Client: The target is an Spx/MgsR family RNA polymerase-binding regulatory protein from Alphaproteobacteria.

Target sequence: MLTVYTLKSCDTCRKALKWLDANNIKATVFDIRTDGISQDVLAEAIDHLGWEKVLNRRSTTWRNLDEHHKQDITAQKATTLIAQNPTLMKRPLFVSGNSFVAGFDKPAQAWLSQLTF

Starting minibinder sequence: SRERRARRRIEQAIIEAMEAGGLQDERPADRMAERLLAQYAGSPSLRRVIRRARRTVRQLIRREARRRQ

In silico complex, binder last:
């Protein structure tokens, strides 16, 4: 089972979904704003990947945070920030079994191509 | 591998239980997940797979409920 957490306004997510379809890779797709993402999944992704790979510090949401929110980031603080501000999540986020991948670069594509269902 | 096959069987069993509930009733998938958690008590890895599959099914059911509103 492949699950993908996306946003509708995200160009990288749109490219990833088209690529999955072109490669006949089935996925359950959720939009993090309308469908949500549980804190358990966020915490697991951050535990697996590290908060640096899951927290999107290039977003307008990040730039608009008070400075004290941007300091001394921990896994717990990153989980809380993303739960309160879903656009802070690096996307797309892929989940399969016990594995997590954030973003849609060449390593992500290789990992997706190796999945067996 | 043996674990990869077990993961597929777990996910398939939970999806089939969800379908028996018509994407409206969480109880069949919840009961299947509890049975599988007991069956795989000795495998933290497979127990994580079970919990994640149940979570996904609950999210699908919630989305279907919103579409009916």
């Amino acid at each position: 089972m492949l699950t993908v957490y996306t946003l509708k306004s995200c160009d990288t997510c749109r490219k990833a979904l088209k690529w999955l379809d072109a490669n006949n890779i089935k996925a359950t797709v959720f939009d993090i704003r309308t469908d949500g993402i549980s804190q358990d999944v966020l915490a697991e992704a951050i535990d697996h990947l590290g908060w640096e790979k899951v927290l999107n510090r290039r977003s307008t949401t990040w730039r608009n945070l008070d400075e004290h929110h941007k300091q001394d980031i921990t896994a717990q603080k990153a989980t809380t920030l993303i739960a309160q501000n879903p656009t802070l999540m690096k996307r797309p986020l892929f989940v399969s079994g016990n594995s997590f991948v954030a973003g849609f670069d060449k390593p992500a594509q290789a990992w997706l191509s190796q999945l067996t269902f | 591998s043996r674990e990869r096959r077990a993961r597929r069987r777990i996910e398939q069993a939970i999806i089939e239980a969800m379908e028996a509930g018509g994407l409206q009733d969480e109880r069949p998938a919840d009961r299947m997940a509890e049975r599988l958690l007991a069956q795989y008590a000795g495998s933290p890895s497979l127990r994580r797979v079970i919990r994640r599959a149940r979570r996904t099914v609950r999210q699908l059911i919630r989305r279907e409920a919103r579409r009916r509103q």

All structures and outcomes here are computed, not measured.

Is binder edit R63I a gain, a loss or neutral for binding?

Consultant: A predicted loss. R63, in helix 3, forms a salt bridge with the target's D35, hydrogen-bonds to its V29 backbone and rests against its F30. Isoleucine cannot make those polar contacts, and this candidate cannot be placed reliably. The start remains the incumbent.

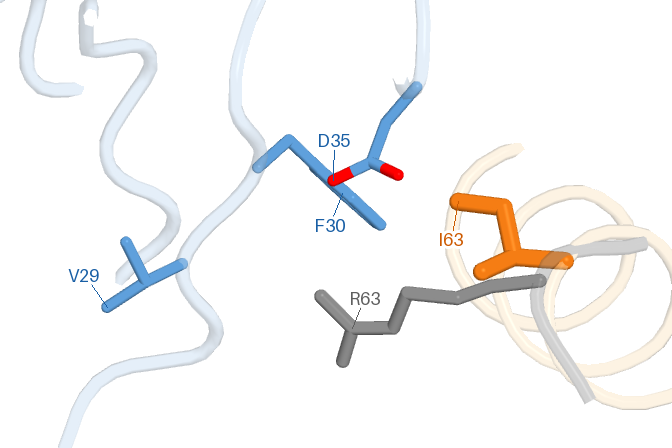
R63I with target V29, F30 and D35, showing the old side chain gray, the new orange and target residues blue. Only one of the repeated predictions is pictured each time, with dashes for its possible hydrogen bonds; a bond that most other predictions lack is treated as absent in the text.

Client: Which way does R55Y shift affinity?

Consultant: Upward, by prediction, so the edit is kept. This helix 3 position trades a salt bridge to target D40 and packing against V41 for contact with target S38, including a hydrogen bond to its backbone. Binder Q59 also gains a hydrogen bond to target Y5, which may contribute.

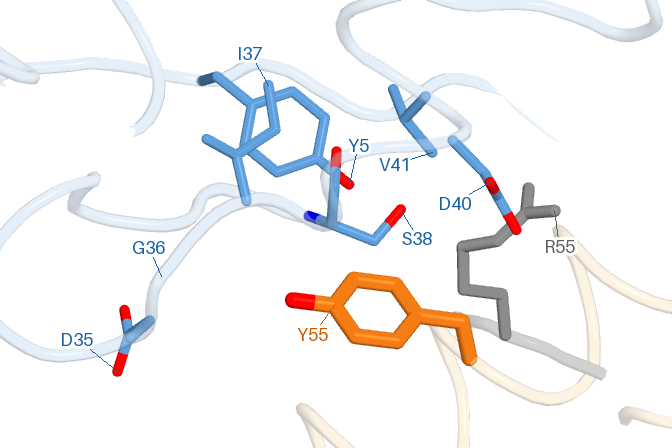
R55Y with target Y5, S38, D40 and V41.

Client: Would R7I raise or lower binding relative to the incumbent?

Consultant: Raise it greatly, the predictions say, making R7I+R55Y the incumbent. In helix 1, arginine only grazes target G97 and N98, whereas isoleucine settles against G97. Binder R52 and Q59 lose hydrogen bonds to target N98 and Y5, however, so the contacts hardly explain a gain this large.

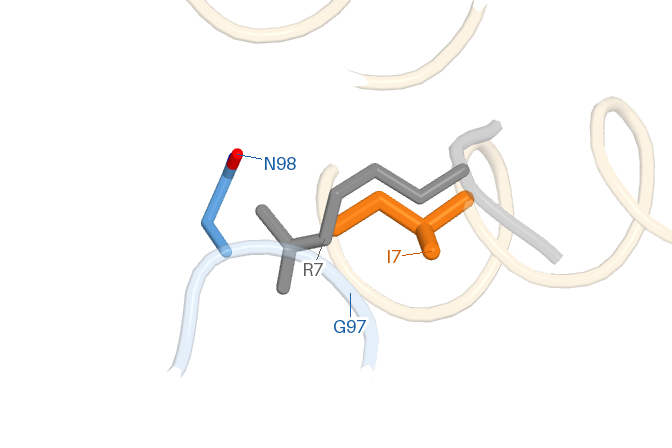
R7I with target G97 and N98.

Client: How would you label R52F?

Consultant: A large predicted loss. R52, in helix 3, pairs with the target's E44, lies against its V41 and V95, and hydrogen-bonds to its G97 backbone. Phenylalanine holds no lasting contact, and binder I7 leaves G97. A rigid ring may fit poorly here.

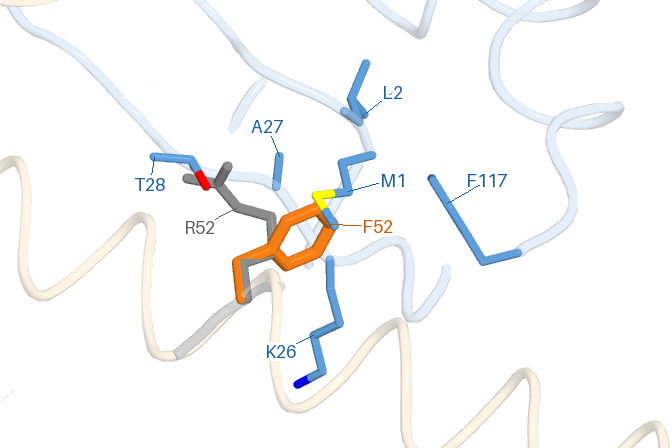
R52F, with the old binder laid onto the new pose, near target M1, T28 and F117.

Client: In which direction does R63H move affinity?

Consultant: Downward, as modelled. Histidine hydrogen-bonds to target D35 but gives up the salt bridge and the contacts with target V29 and F30. Binder R48, Y55 and L60 lose contacts too. Together with R63I, this suggests that arginine's reach and charge matter.

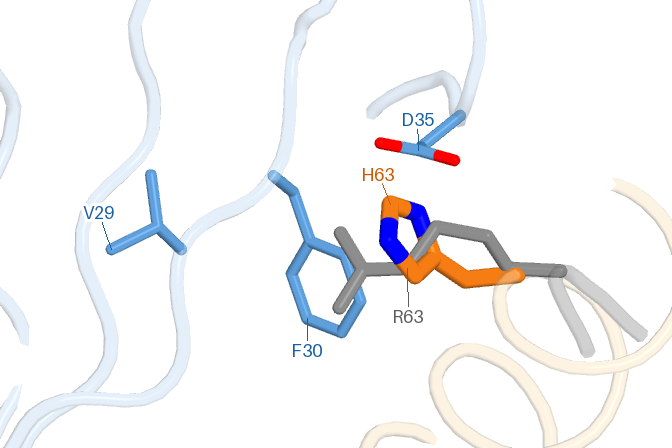
R63H with target V29, F30 and D35.

Client: Should E11I strengthen or weaken binding?

Consultant: It is expected to weaken it sharply. E11, in helix 1, touches target M1 and hydrogen-bonds to its backbone. Isoleucine keeps the packing but has no polar group, so the missing bond is the likely cost.

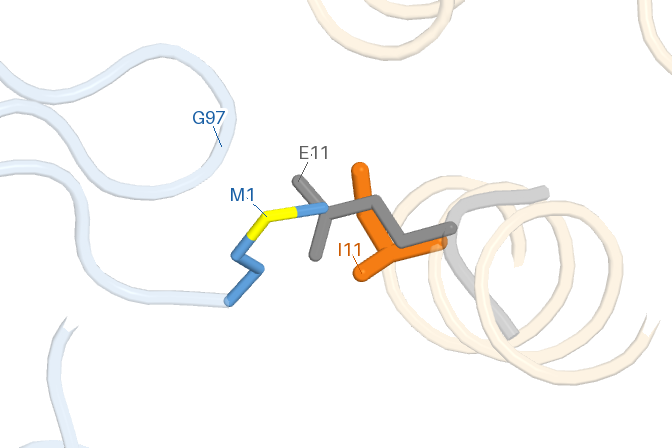
E11I with target M1 and G97.

Client: Is R48K a gain, a loss or neutral?

Consultant: Neutral in the predictions, so R48 stays. This helix 3 arginine forms a salt bridge with target E44, which lysine only brushes. That bridge apparently adds little in this incumbent.

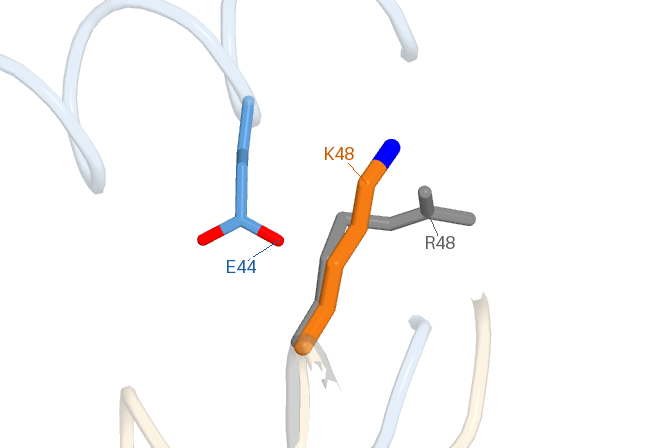
R48K with target E44.

Client: Where does R52L take affinity?

Consultant: Far upward, as computed, and R7I+R52L+R55Y becomes the incumbent. Leucine gives up arginine's polar bonds and nestles among target E44, V95, N98 and F100. Binder R48 gains a salt bridge to target D47, a hydrogen bond to H48 and packing against N98. The hydrophobic fit and R48's new role plausibly outweigh binder I7 and Y55 losing target G97 and S38.

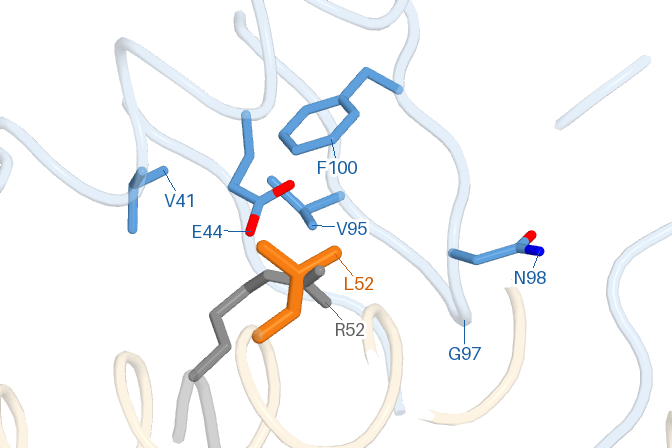
R52L with target E44, V95, N98 and F100.

Client: Would L52I raise or lower binding against that incumbent?

Consultant: Lower it, by prediction. Isoleucine keeps target V95 and F100 but misses E44 and N98, and binder T56 loses a hydrogen bond to target T3. Branching nearer the backbone seems to suit this site less well, despite similar hydrophobicity.

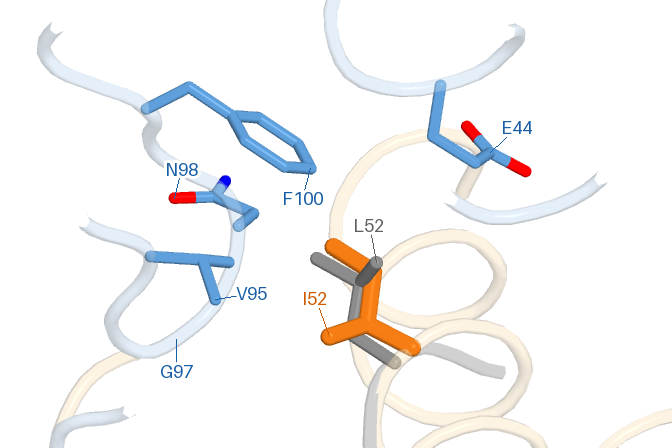
L52I with target E44, V95, N98 and F100.

Client: What label does E3K get?

Consultant: Neutral for predicted binding, and it is not kept. Glutamate and lysine at this helix 1 position both just skim target N98, which probably explains why reversing the charge matters so little.

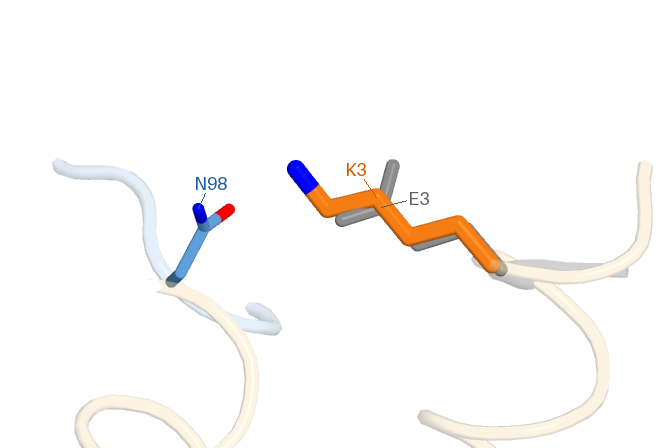
E3K with target N98.

Client: Which way does affinity go with R48N?

Consultant: Steeply downward, as modelled. The short, uncharged asparagine still touches target N98 but loses the salt bridges to E44 and D47 and the hydrogen bond to H48. Binder R51 also loses its bridge to target E44, and binder L52 parts from target V95 and N98.

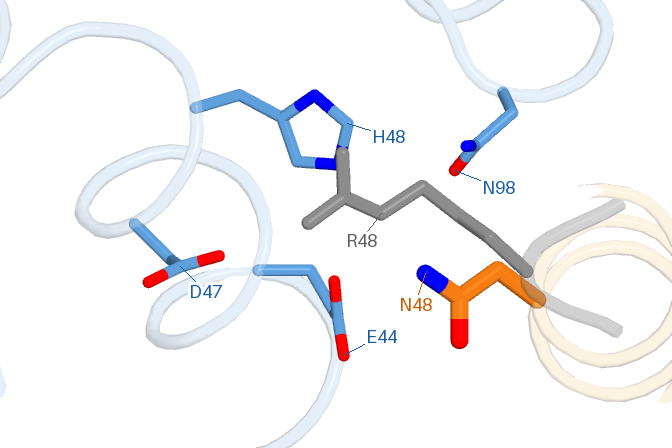
R48N with target E44, D47, H48 and N98.

Client: On the present incumbent, would R48K raise or lower binding?

Consultant: Lower it greatly, according to the predictions. Lysine keeps the charge but makes no stable contact, and binder L52 loses target N98. The same edit is neutral when R48 engages only target E44. With D47 and H48 also involved, arginine's broad, hydrogen-bonding tip appears much harder to replace.

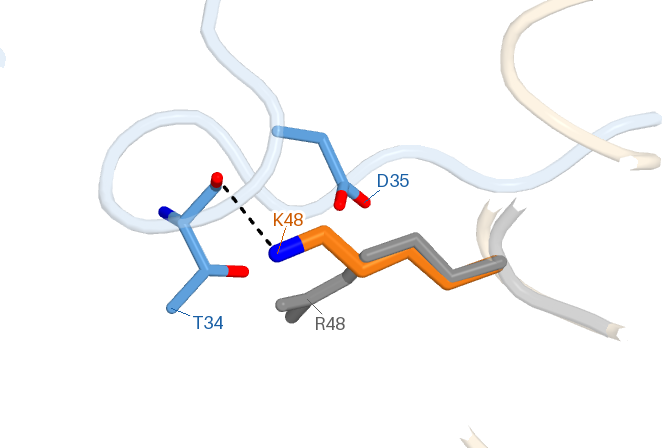
R48K, with the old binder laid onto the new pose, near target T34 and D35.

Client: Gain, loss or neutral for L52Y?

Consultant: A large computed loss. Leucine fits against target E44, V95, N98 and F100, whereas this candidate has no trustworthy placement from which to read contacts. Given phenylalanine's result, the site probably accommodates aromatic rings badly.

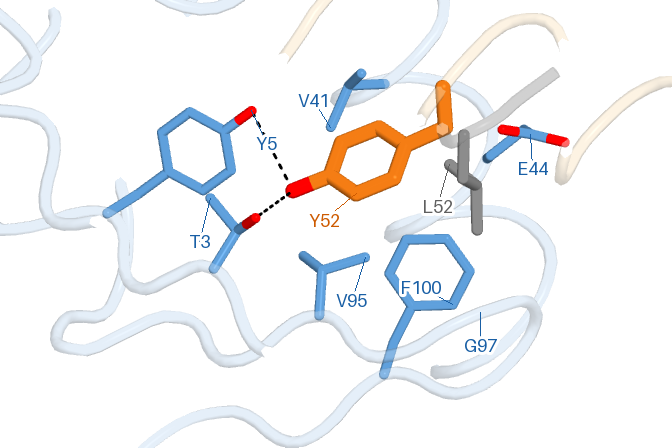
L52Y with target V41, E44, V95 and F100.

Client: How does T56W shift affinity?

Consultant: Far downward, by prediction. T56, in helix 3, sits against target M1, T28 and F30 and hydrogen-bonds to target T3. Tryptophan is probably too bulky for that space, though the candidate's position on the target is uncertain.

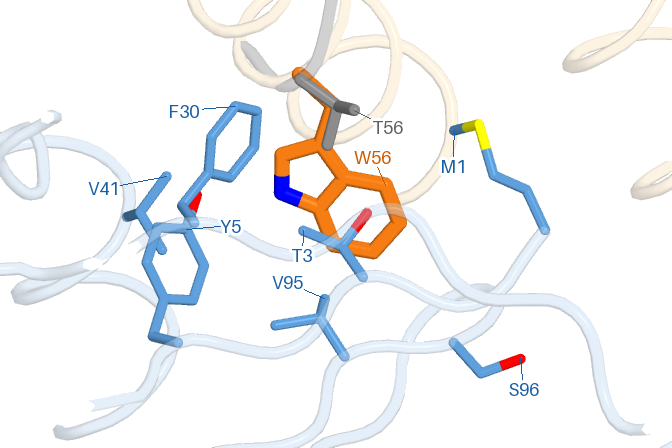
T56W, laid onto the earlier design's pose, with target M1, T3, Y5 and F30.

Client: Would L60H bind more or less tightly than the incumbent?

Consultant: Much less tightly, as modelled. Leucine in helix 3 covers target T28 and F30, while the more polar histidine scarcely reaches F30. Binder L52 and T56 also lose contacts, suggesting that this nonpolar packing helps seat the helix.

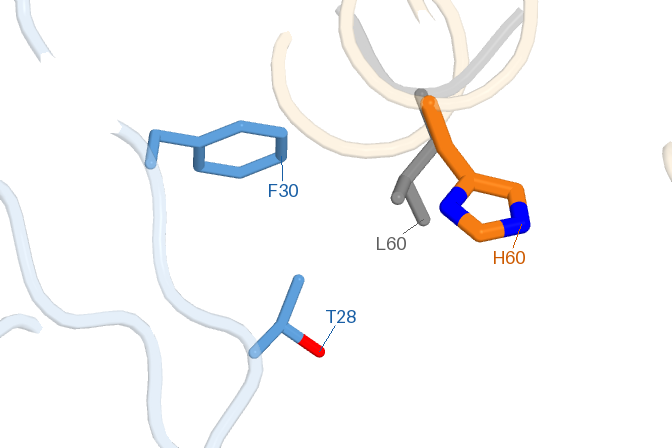
L60H with target T28 and F30.

Client: How would you classify R66H?

Consultant: A predicted loss. R66, late in helix 3, forms a salt bridge with target D35. Histidine, shorter and mostly uncharged, finds no steady partner, and binder R48, L52 and T56 shed contacts as well. A long, positive side chain seems to suit this position.

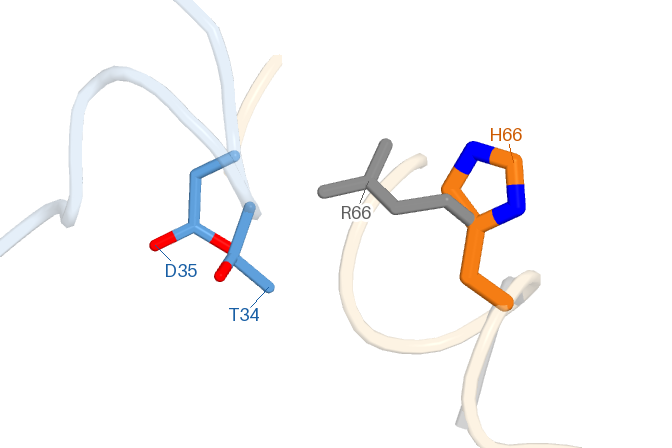
R66H with target T34 and D35.

Client: In which direction does Q59F send affinity?

Consultant: Sharply downward, by prediction. Q59, in helix 3, rests on target F30 and hydrogen-bonds to target Y5 and the backbone of D35 and G36. Phenylalanine touches F30 and G36 but cannot make those bonds, and packing apparently fails to compensate. Binder I15 and L52 also lose target M1 and N98, respectively.

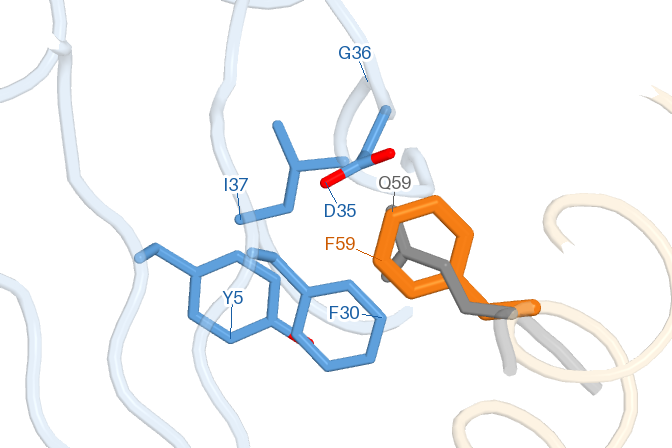
Q59F with target Y5, F30, D35 and G36.

Client: Which candidate is best overall?

Consultant: R7I+R52L+R55Y, which is predicted to bind far better than the start and has a confidently modelled interface.

Its sequence: SRERRAIRRIEQAIIEAMEAGGLQDERPADRMAERLLAQYAGSPSLRRVIRLARYTVRQLIRREARRRQ

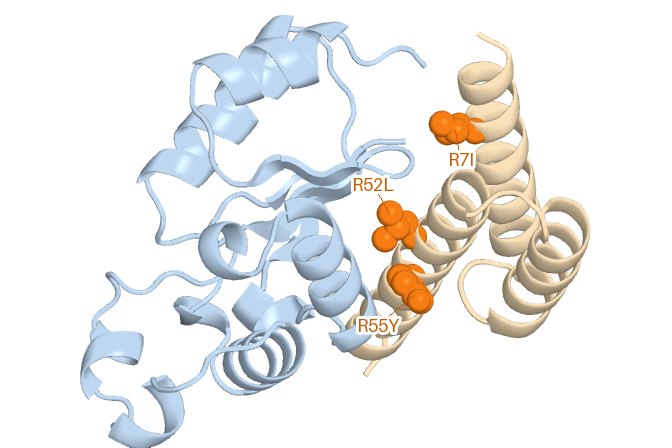
The final complex, with the target pale blue, the binder pale orange and the side chains that differ from the start as orange spheres.

Client: What does this target want from a binder?

Consultant: The predictions favor an interface carried mainly by helix 3, with compact packing flanked by polar bonds. That means leucine at binder position 52 against target V95 and F100, a small threonine at 56 by target T3, and leucine at 60 over target T28 and F30. Around these, they favor glutamine at 59 for hydrogen bonds, arginine at 48 for target E44 and D47, and arginines at 63 and 66 for target D35. From helix 1, glutamate at 11 holds the backbone of target M1.

Isoleucine at 7 and tyrosine at 55 are favored when introduced, although their initial contacts do not persist, and Y55 ends up against target D40 and V41. Position 3 tolerates either charge. The predictions argue against aromatics or isoleucine at 52, bulky rings at 56 or 59, histidine at 60, a nonpolar residue at 11, and shorter substitutes for the arginines at 48, 63 and 66, including lysine at 48 once leucine occupies 52.